# Fitting a Minibinder to HPr

A histidine sits at the edge of our site, and it is the residue on which the bacterial phosphocarrier protein HPr carries its phosphoryl group. HPr was the target, and the binder was a helical protein of 79 residues.

Target sequence: MGYEPGMKFGEKRAPVSAQREVRITNKLGLHARPAAQFVKRANSFRSEIWIVKEGKRYSVASLIDVLRANLDCGATATLEAHGVDAEEALEQLEKLLAEFHEEDDV

Starting binder: SNYSDFMKRMLIRILREIAELLGEKDPESGERLKEVVEERGESMSLEDLVELFIEVTDKNPSLRKRVRELADKYVEEAQ

Backbone model:
Amino acid sequence: MGYEPGMKFGEKRAPVSAQREVRITNKLGLHARPAAQFVKRANSFRSEIWIVKEGKRYSVASLIDVLRANLDCGATATLEAHGVDAEEALEQLEKLLAEFHEEDDV
Amino acid sequence: SNYSDFMKRMLIRILREIAELLGEKDPESGERLKEVVEERGESMSLEDLVELFIEVTDKNPSLRKRVRELADKYVEEAQ
Repeated sequence: MGYEPGMKFGEKRAPVSAQREVRITNKLGLHARPAAQFVKRANSFRSEIWIVKEGKRYSVASLIDVLRANLDCGATATLEAHGVDAEEALEQLEKLLAEFHEEDDV
Repeated sequence: SNYSDFMKRMLIRILREIAELLGEKDPESGERLKEVVEERGESMSLEDLVELFIEVTDKNPSLRKRVRELADKYVEEAQ
């Protein structure tokens, strides 16, 4: 699948940087359950991923940092990623945030 | 890893504080959580502590703001 000529010589895709603006739409925000799910999904990617909000950076590898980001309903932030799968990581995390909106109903 | 150990210790401290807050309004629930954390918290895996944290906070949505404040406090203390 991403196999290219010369792959046998150990060449891999180069890391890239990506970013996406996101808005939290689920009623209760990124509270404990969705925060834990977000962290778990983020850690499945090889990229380093950060939440940037109001001039501060929070590691998505850390449940505690994600909670500290204080992403209530209506909050906006930038997801930044750097790594070989950066664009896919941000796409999947944005999709996950949208799924929280659908799951946040009682 | 060192990060995993940090997060585990932070969750235990947060759960202790939650147990005290729960005990103010629901002494039975607060005491049960306190006992689990004190007797088994150090022996629980990170995954188990995360699941306990999720269960407690899902059952007590009013604690969300306080949990965020505790997370800020403890990260600042670690710096």

That histidine is target H31. Nearby, target A32, L63, I64 and L67 formed a hydrophobic patch, with S62, R33, R68, N70 and D72 around its rim. Both chains had an R68 and a D72, so I will always mark the target's residues as such.

In each round, a script made edits to the best design so far. Every structure and outcome I describe is a computer's prediction, and none was measured.

## Helix 3 and the hydrophobic patch

Round 1 combined M10W, F53V and I54D. M10 had rested on target I64, F53 on target A32, L63 and L67, and I54 on target R33 and A36. The variant scored below the start. It could not be placed reliably, so we can only suspect that a smaller side chain and a new charge suited the patch poorly.

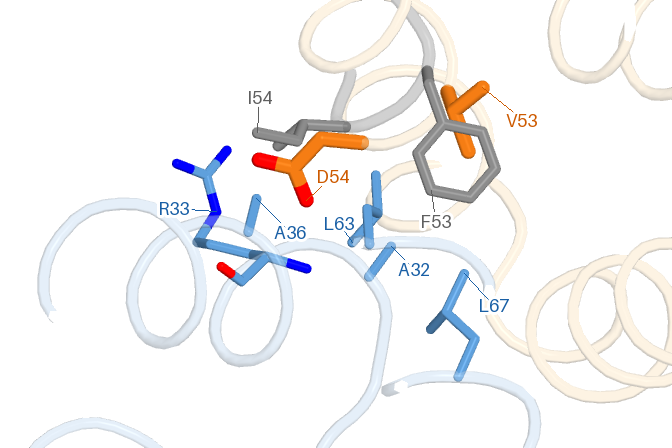
I54D and F53V, overlaid on the earlier pose near target A32, R33 and L63, with old side chains gray, new ones orange and target residues blue. Dashes in these pictures mark polar contacts in a single prediction; a bond that most other predictions lack is treated as absent in the text.

Round 2 tried I14M, F53V and D58S. I14 had grazed target I64, F53 had covered the patch, and D58 had formed a salt bridge with target R33. This was a poorer predicted binder, again of uncertain placement. Losing either the ring or the charge could have been responsible.

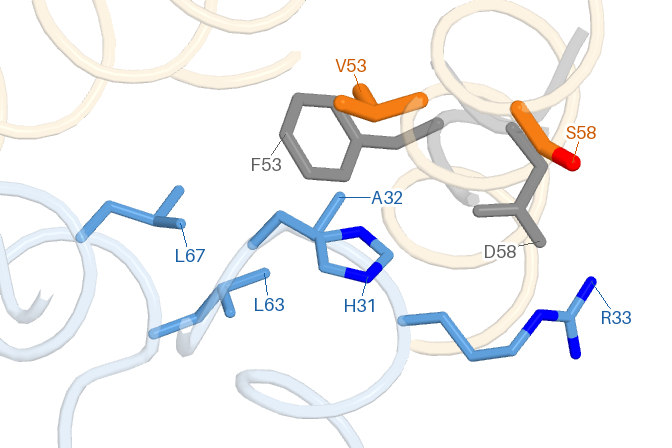
F53V and D58S, overlaid on the earlier pose near target R33, L63 and L67.

## The target's serine and the helix after it

Round 3 made M7E and G30A. M7 had lain against target L63 and I64, while G30 had no lasting contact. The pair was predicted to boost binding greatly, and both were kept. E7 hydrogen-bonded to target S62 and to the backbone of target L63 and I64. Backbone NH groups at the start of a helix lack their usual partners, and a carboxylate can cap them. That probably explains the gain, though E7 was not tested alone.

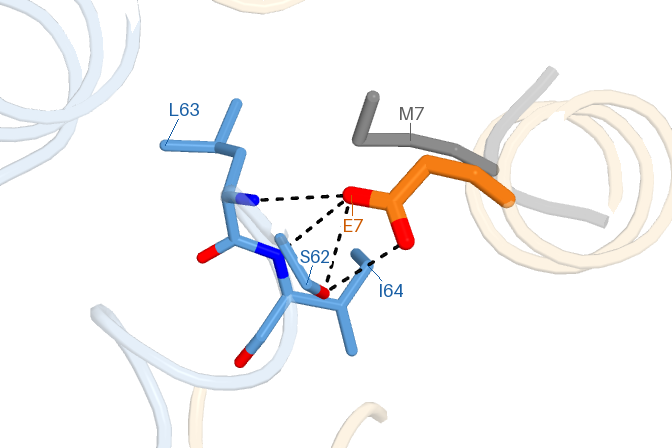
M7E beside target S62, L63 and I64.

Round 4 brought V36I, R68K and A71I. V36 had been off the interface, binder R68 had hydrogen-bonded to target N70, and A71 had touched target R68. The result scored far below the best design so far. K68 traded that hydrogen bond for a salt bridge with target D72, I71 added contact with target L67, and Y3 lost its bond to the backbone of target S62. The new contacts apparently did not repay the losses.

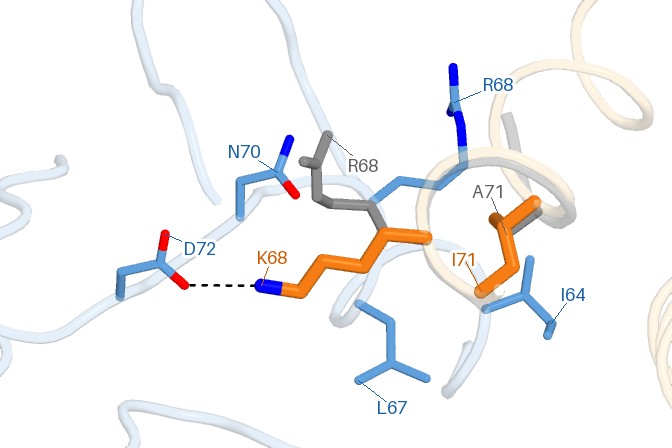
R68K and A71I near target L67, R68, N70 and D72.

Round 5 applied E7M, I54V and A71I. E7 had capped the target helix, I54 had touched target A32, R33 and A36, and A71 had met target R68. These edits were predicted to diminish binding sharply. M7 kept only its packing with target I64, V54 let go of target A36, and I71 spread onto target I64 and L67. Methionine cannot supply the cap, which was a likely cost.

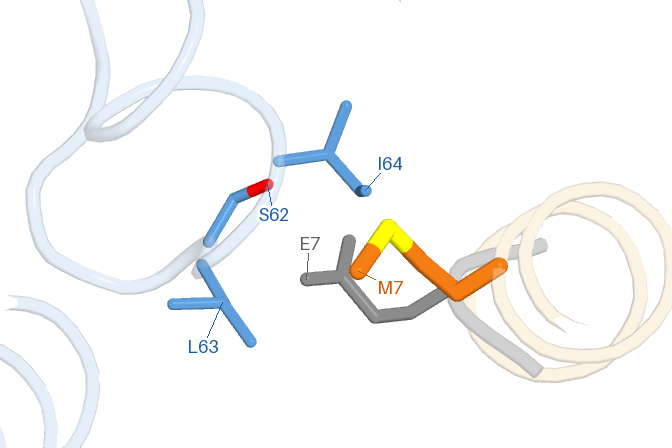
E7M beside target S62, L63 and I64.

Round 6 joined Y3F, I54V and K65D. Y3 had hydrogen-bonded to the backbone of target A61 and S62, I54 had touched target A32, R33 and A36, and K65 had no regular partner. This was a better predicted binder, and all three edits went forward. F3 kept the ring's packing without the hydrogen bonds, V54 gave up target A36, and D65 stayed clear of HPr. The contacts do not explain the gain.

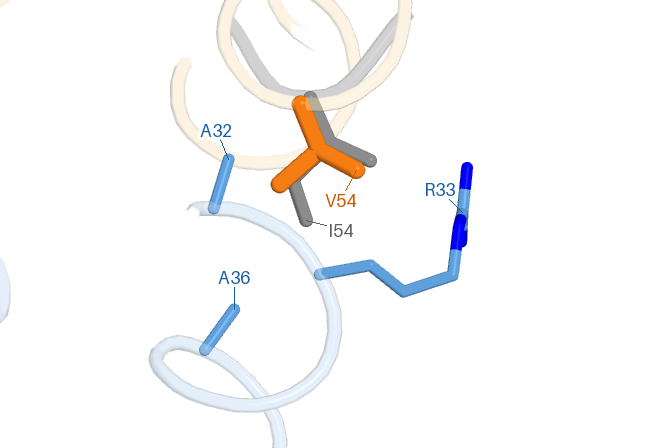
I54V beside target A32, R33 and A36.

## The patch and its border with helix 4

Round 7 made M10L, D65A and A71I. M10 had touched target I64, A71 had touched target R68, and D65 had been free. The variant scored far below the best design so far. L10 stayed on target I64 and I71 added target I64 and L67, but E7 lost its bond to target S62, and E51 its salt bridge with target R33. Perhaps the bulkier I71 shifted the binder.

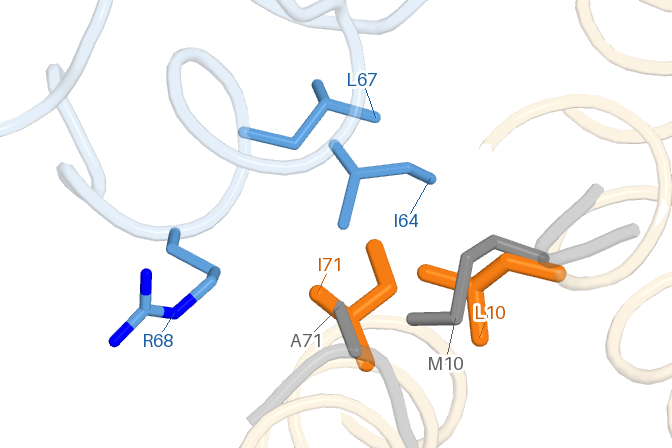
A71I and M10L against target I64, L67 and R68.

Round 8 introduced F53E, R68Y and A71E. F53 had covered the patch, binder R68 had bonded to target N70, and A71 had sat against target R68. It gave a much poorer predicted binder, with no dependable placement. Burying carboxylates against hydrophobic residues is costly, and that may have been the trouble.

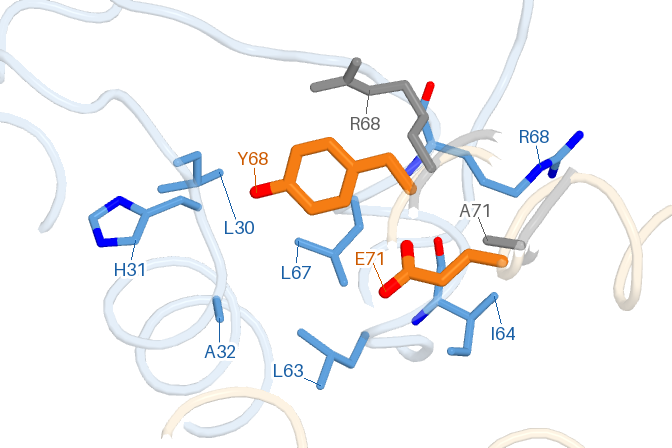
R68Y and A71E, overlaid on the earlier pose near target I64, L67 and R68.

Round 9 tried I14W, F53V and V54F. I14 had brushed target I64, F53 had lain on the patch, and V54 had met target A32 and R33. The set was predicted to diminish binding greatly, and the complex was uncertain. New rings elsewhere seemingly could not replace the one at 53.

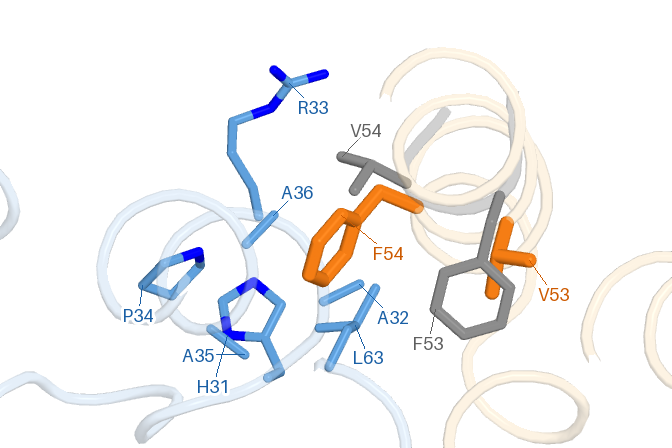
V54F and F53V, overlaid on the earlier pose near target A32, R33 and L63.

Round 10 paired M10L and A71I, at positions that had touched target I64 and R68 respectively. It scored below the best design so far. L10 kept its partner, I71 again reached target I64 and L67, and binder R68 gained a salt bridge with target D72 while E51 lost its own. Round 7 differed only by D65A and fell further, so D65 apparently helped without steadily touching HPr.

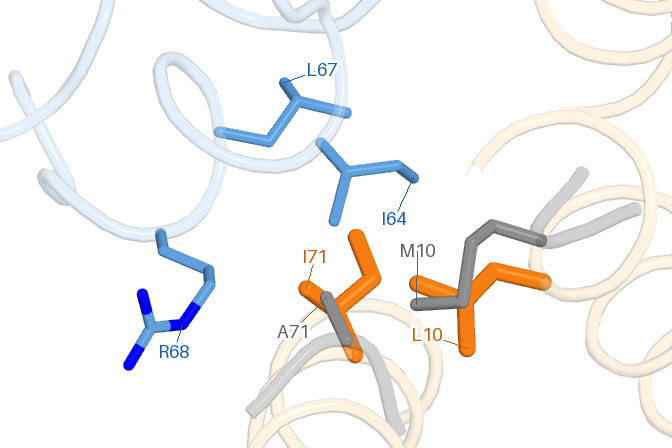
A71I and M10L beside target I64, L67 and R68.

## The loops around the target's histidine

Round 11 combined D58Y, R64I and R68S. D58 had paired with target R33, R64 had leaned on target H31, and binder R68 had bonded to target N70. This was a far poorer predicted binder. Y58 only skimmed target A32, although binder I64 still met the histidine and S68 bonded to target N70 and the backbone of target L67. D65 now sat near target D72, so repulsion may have compounded the lost salt bridge.

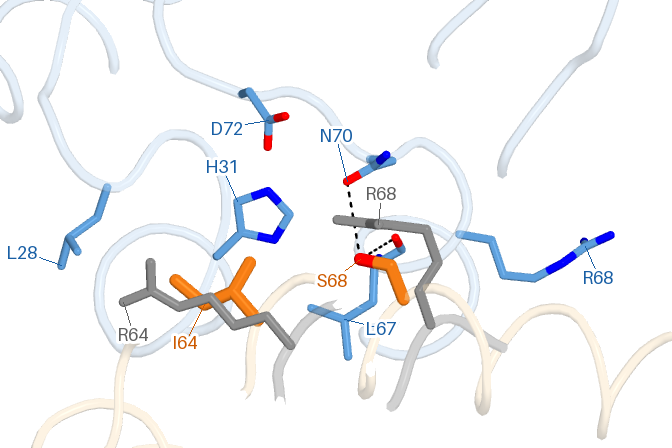
R68S and R64I near target H31, L67, N70 and D72.

Round 12 made R64F, R68T and V75S, where the old residues had touched target H31, N70 and R68 respectively. It scored far below the best design so far. F64 spread over target H31, A32 and L67, and S75 kept its partner, but T68 hardly reached target N70 and E7 lost its bond to the backbone of target I64. Extra packing seemingly did not offset the missing hydrogen bonds.

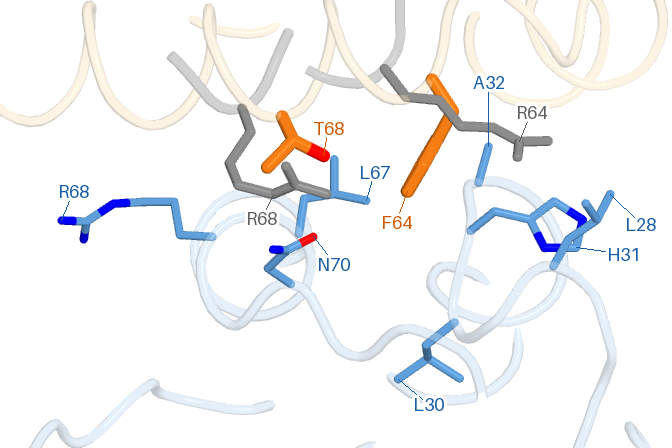
R64F and R68T near target H31, A32, L67 and N70.

Round 13 applied R64G, R68L and V75I to those same neighbors of target H31, N70 and R68. The edits were predicted to diminish binding steeply. G64 lost contact, L68 moved onto target L67, and I75 stayed on target R68. The arginines' reach and polar tips were probably missed.

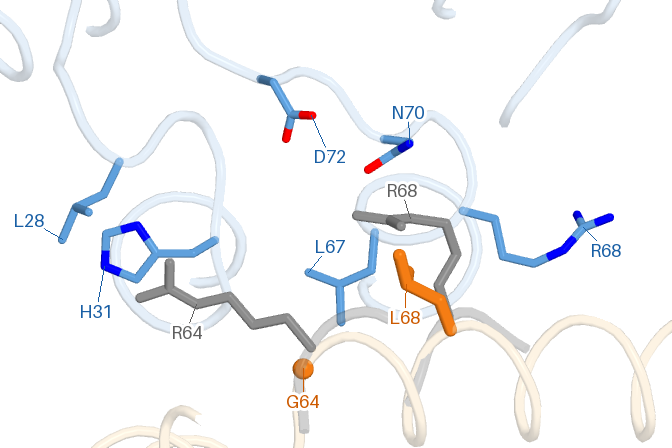
R68L and R64G near target H31, L67 and N70.

## Helix 1 and the polar rim

Round 14 brought E7H, V54Y and D58Q. E7 had supplied the cap, V54 had touched target A32 and R33, and D58 had paired with that arginine. The variant was a much poorer predicted binder and could not be positioned with confidence. Removing both acids was a plausible cause, as was crowding by tyrosine.

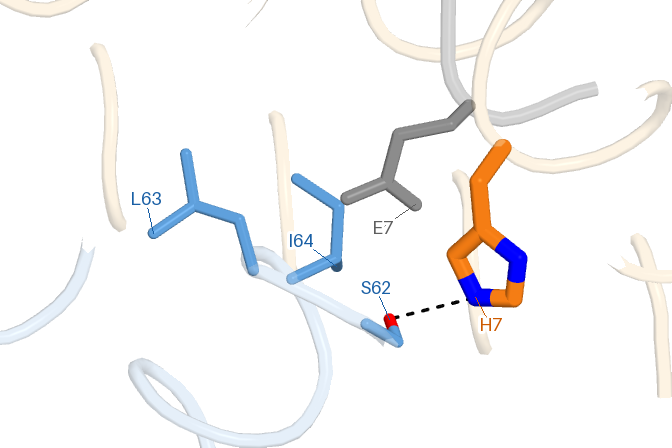
E7H beside target S62, L63 and I64.

Round 15 tried M10F, R64Y and R68L, replacing residues that had met target I64, H31 and N70 respectively. It scored far below the best design so far. F10 remained on target I64, Y64 covered target H31, A32 and L67, and L68 settled on target L67. The bond to target N70 vanished and L11 came off target I64, and either loss could have mattered.

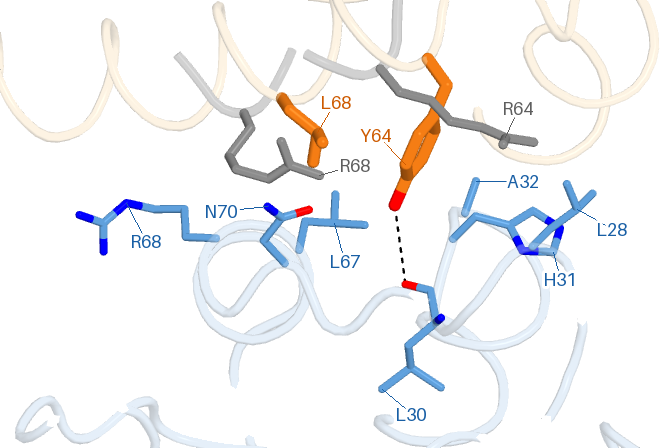
R64Y and R68L near target H31, A32, L67 and N70.

Round 16 introduced E7P, R64V and R68Y. E7 had capped the target helix, and the arginines had touched target H31 and N70. Together the edits were predicted to diminish binding severely, and no trustworthy arrangement emerged. Proline cannot provide that cap and may also have distorted helix 1.

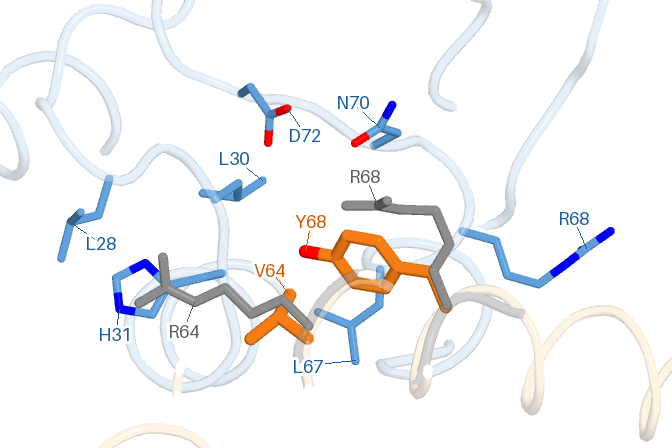
R68Y and R64V, overlaid on the earlier pose near target H31, N70 and D72.

## The edges of the patch

Round 17 joined M10L, K34R and T57A. M10 had rested on target I64, K34 had no stable contact, and T57 had just grazed target A32. The variant scored above the best design so far and replaced it. L10 held target I64, R34 stayed off the interface, and A57 settled against target A32. The smaller residue may have fitted more closely, though no edit was isolated. Since M10L was tolerated here, A71I looked the likelier burden in round 10.

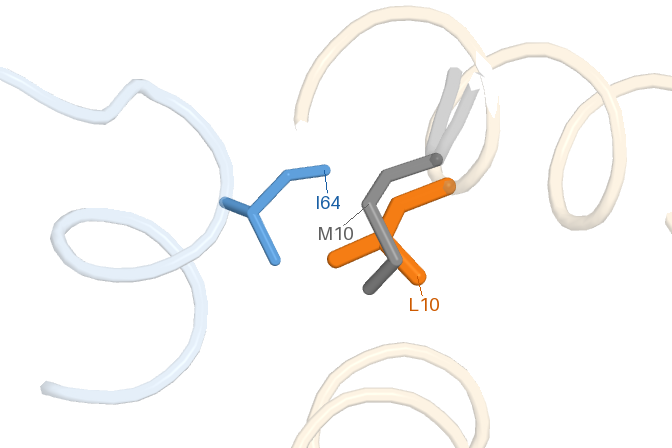
M10L against target I64.

Round 18 paired E7N and V75T. E7 had bonded to target S62, L63 and I64, and V75 had touched target R68. This was a far poorer predicted binder. T75 kept its contact, but N7 merely brushed target A61 and S62, and L11, E51 and V54 each lost contact with a partner. Asparagine, shorter and uncharged, probably could not hold the cap.

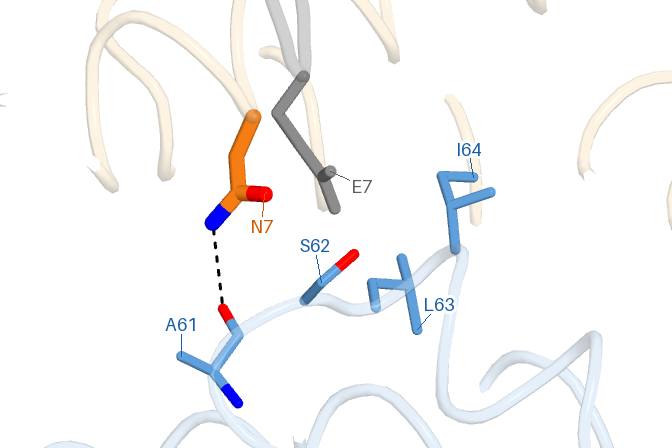
E7N beside target A61, S62, L63 and I64.

Round 19 made E47R, A57S and D72N. E47 had skimmed target K40, A57 had sat on target A32, and binder D72 had formed a salt bridge with target R68. The edits were predicted to diminish binding. R47 found no partner, S57 scarcely met target A32, and N72 made a hydrogen bond in place of the bridge. E51 also lost target R33, so weaker charge pairing may have contributed.

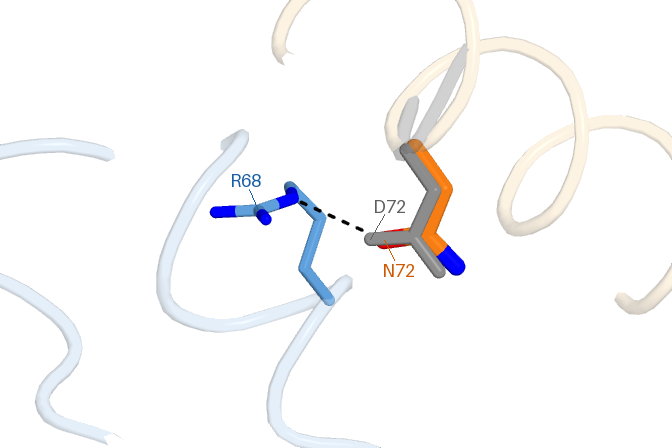
Binder edit D72N beside target R68.

## The whole interface

The best design overall came from round 17 and was a far better predicted binder than the start, with a confidently modelled interface. It carried Y3F, M7E, M10L, G30A, K34R, I54V, T57A and K65D.

Final binder: SNFSDFEKRLLIRILREIAELLGEKDPESAERLREVVEERGESMSLEDLVELFVEVADKNPSLRDRVRELADKYVEEAQ

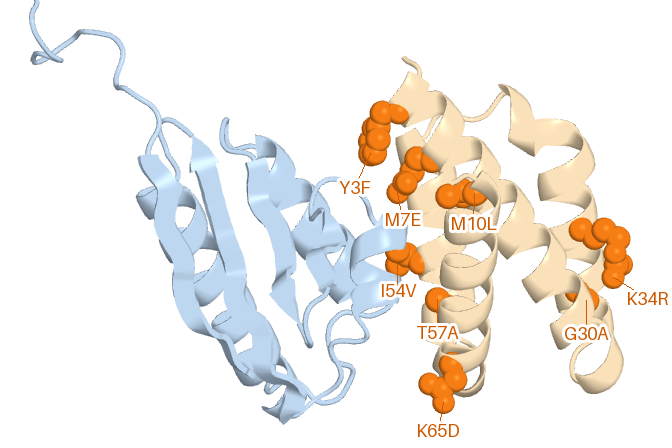
The final complex, with HPr pale blue, the binder pale orange and side chains that differ from the start as orange spheres.

So what did HPr want? Most clearly, the predictions favored glutamate at binder position 7, bonding to target S62 and capping the helix after it. On the patch they favored hydrophobic side chains: L10 and L11 against target I64, V50 against target L63, F53 across target L63 and L67, and small V54 and A57 against target A32.

Around the rim, they favored complementary polar groups. E51 paired with target R33, and binder D72 with target R68. R64 lay on target H31 while reaching target D72 and the backbone of target L28, and binder R68 bonded to target N70.

They disfavored designs that replaced E7, F53 or the arginines at 64 and 68, or that enlarged A71. Those edits always came with others, so each warning is an inference. Still, extra hydrophobic contact repeatedly failed to make up for lost hydrogen bonds and salt bridges in predicted binding.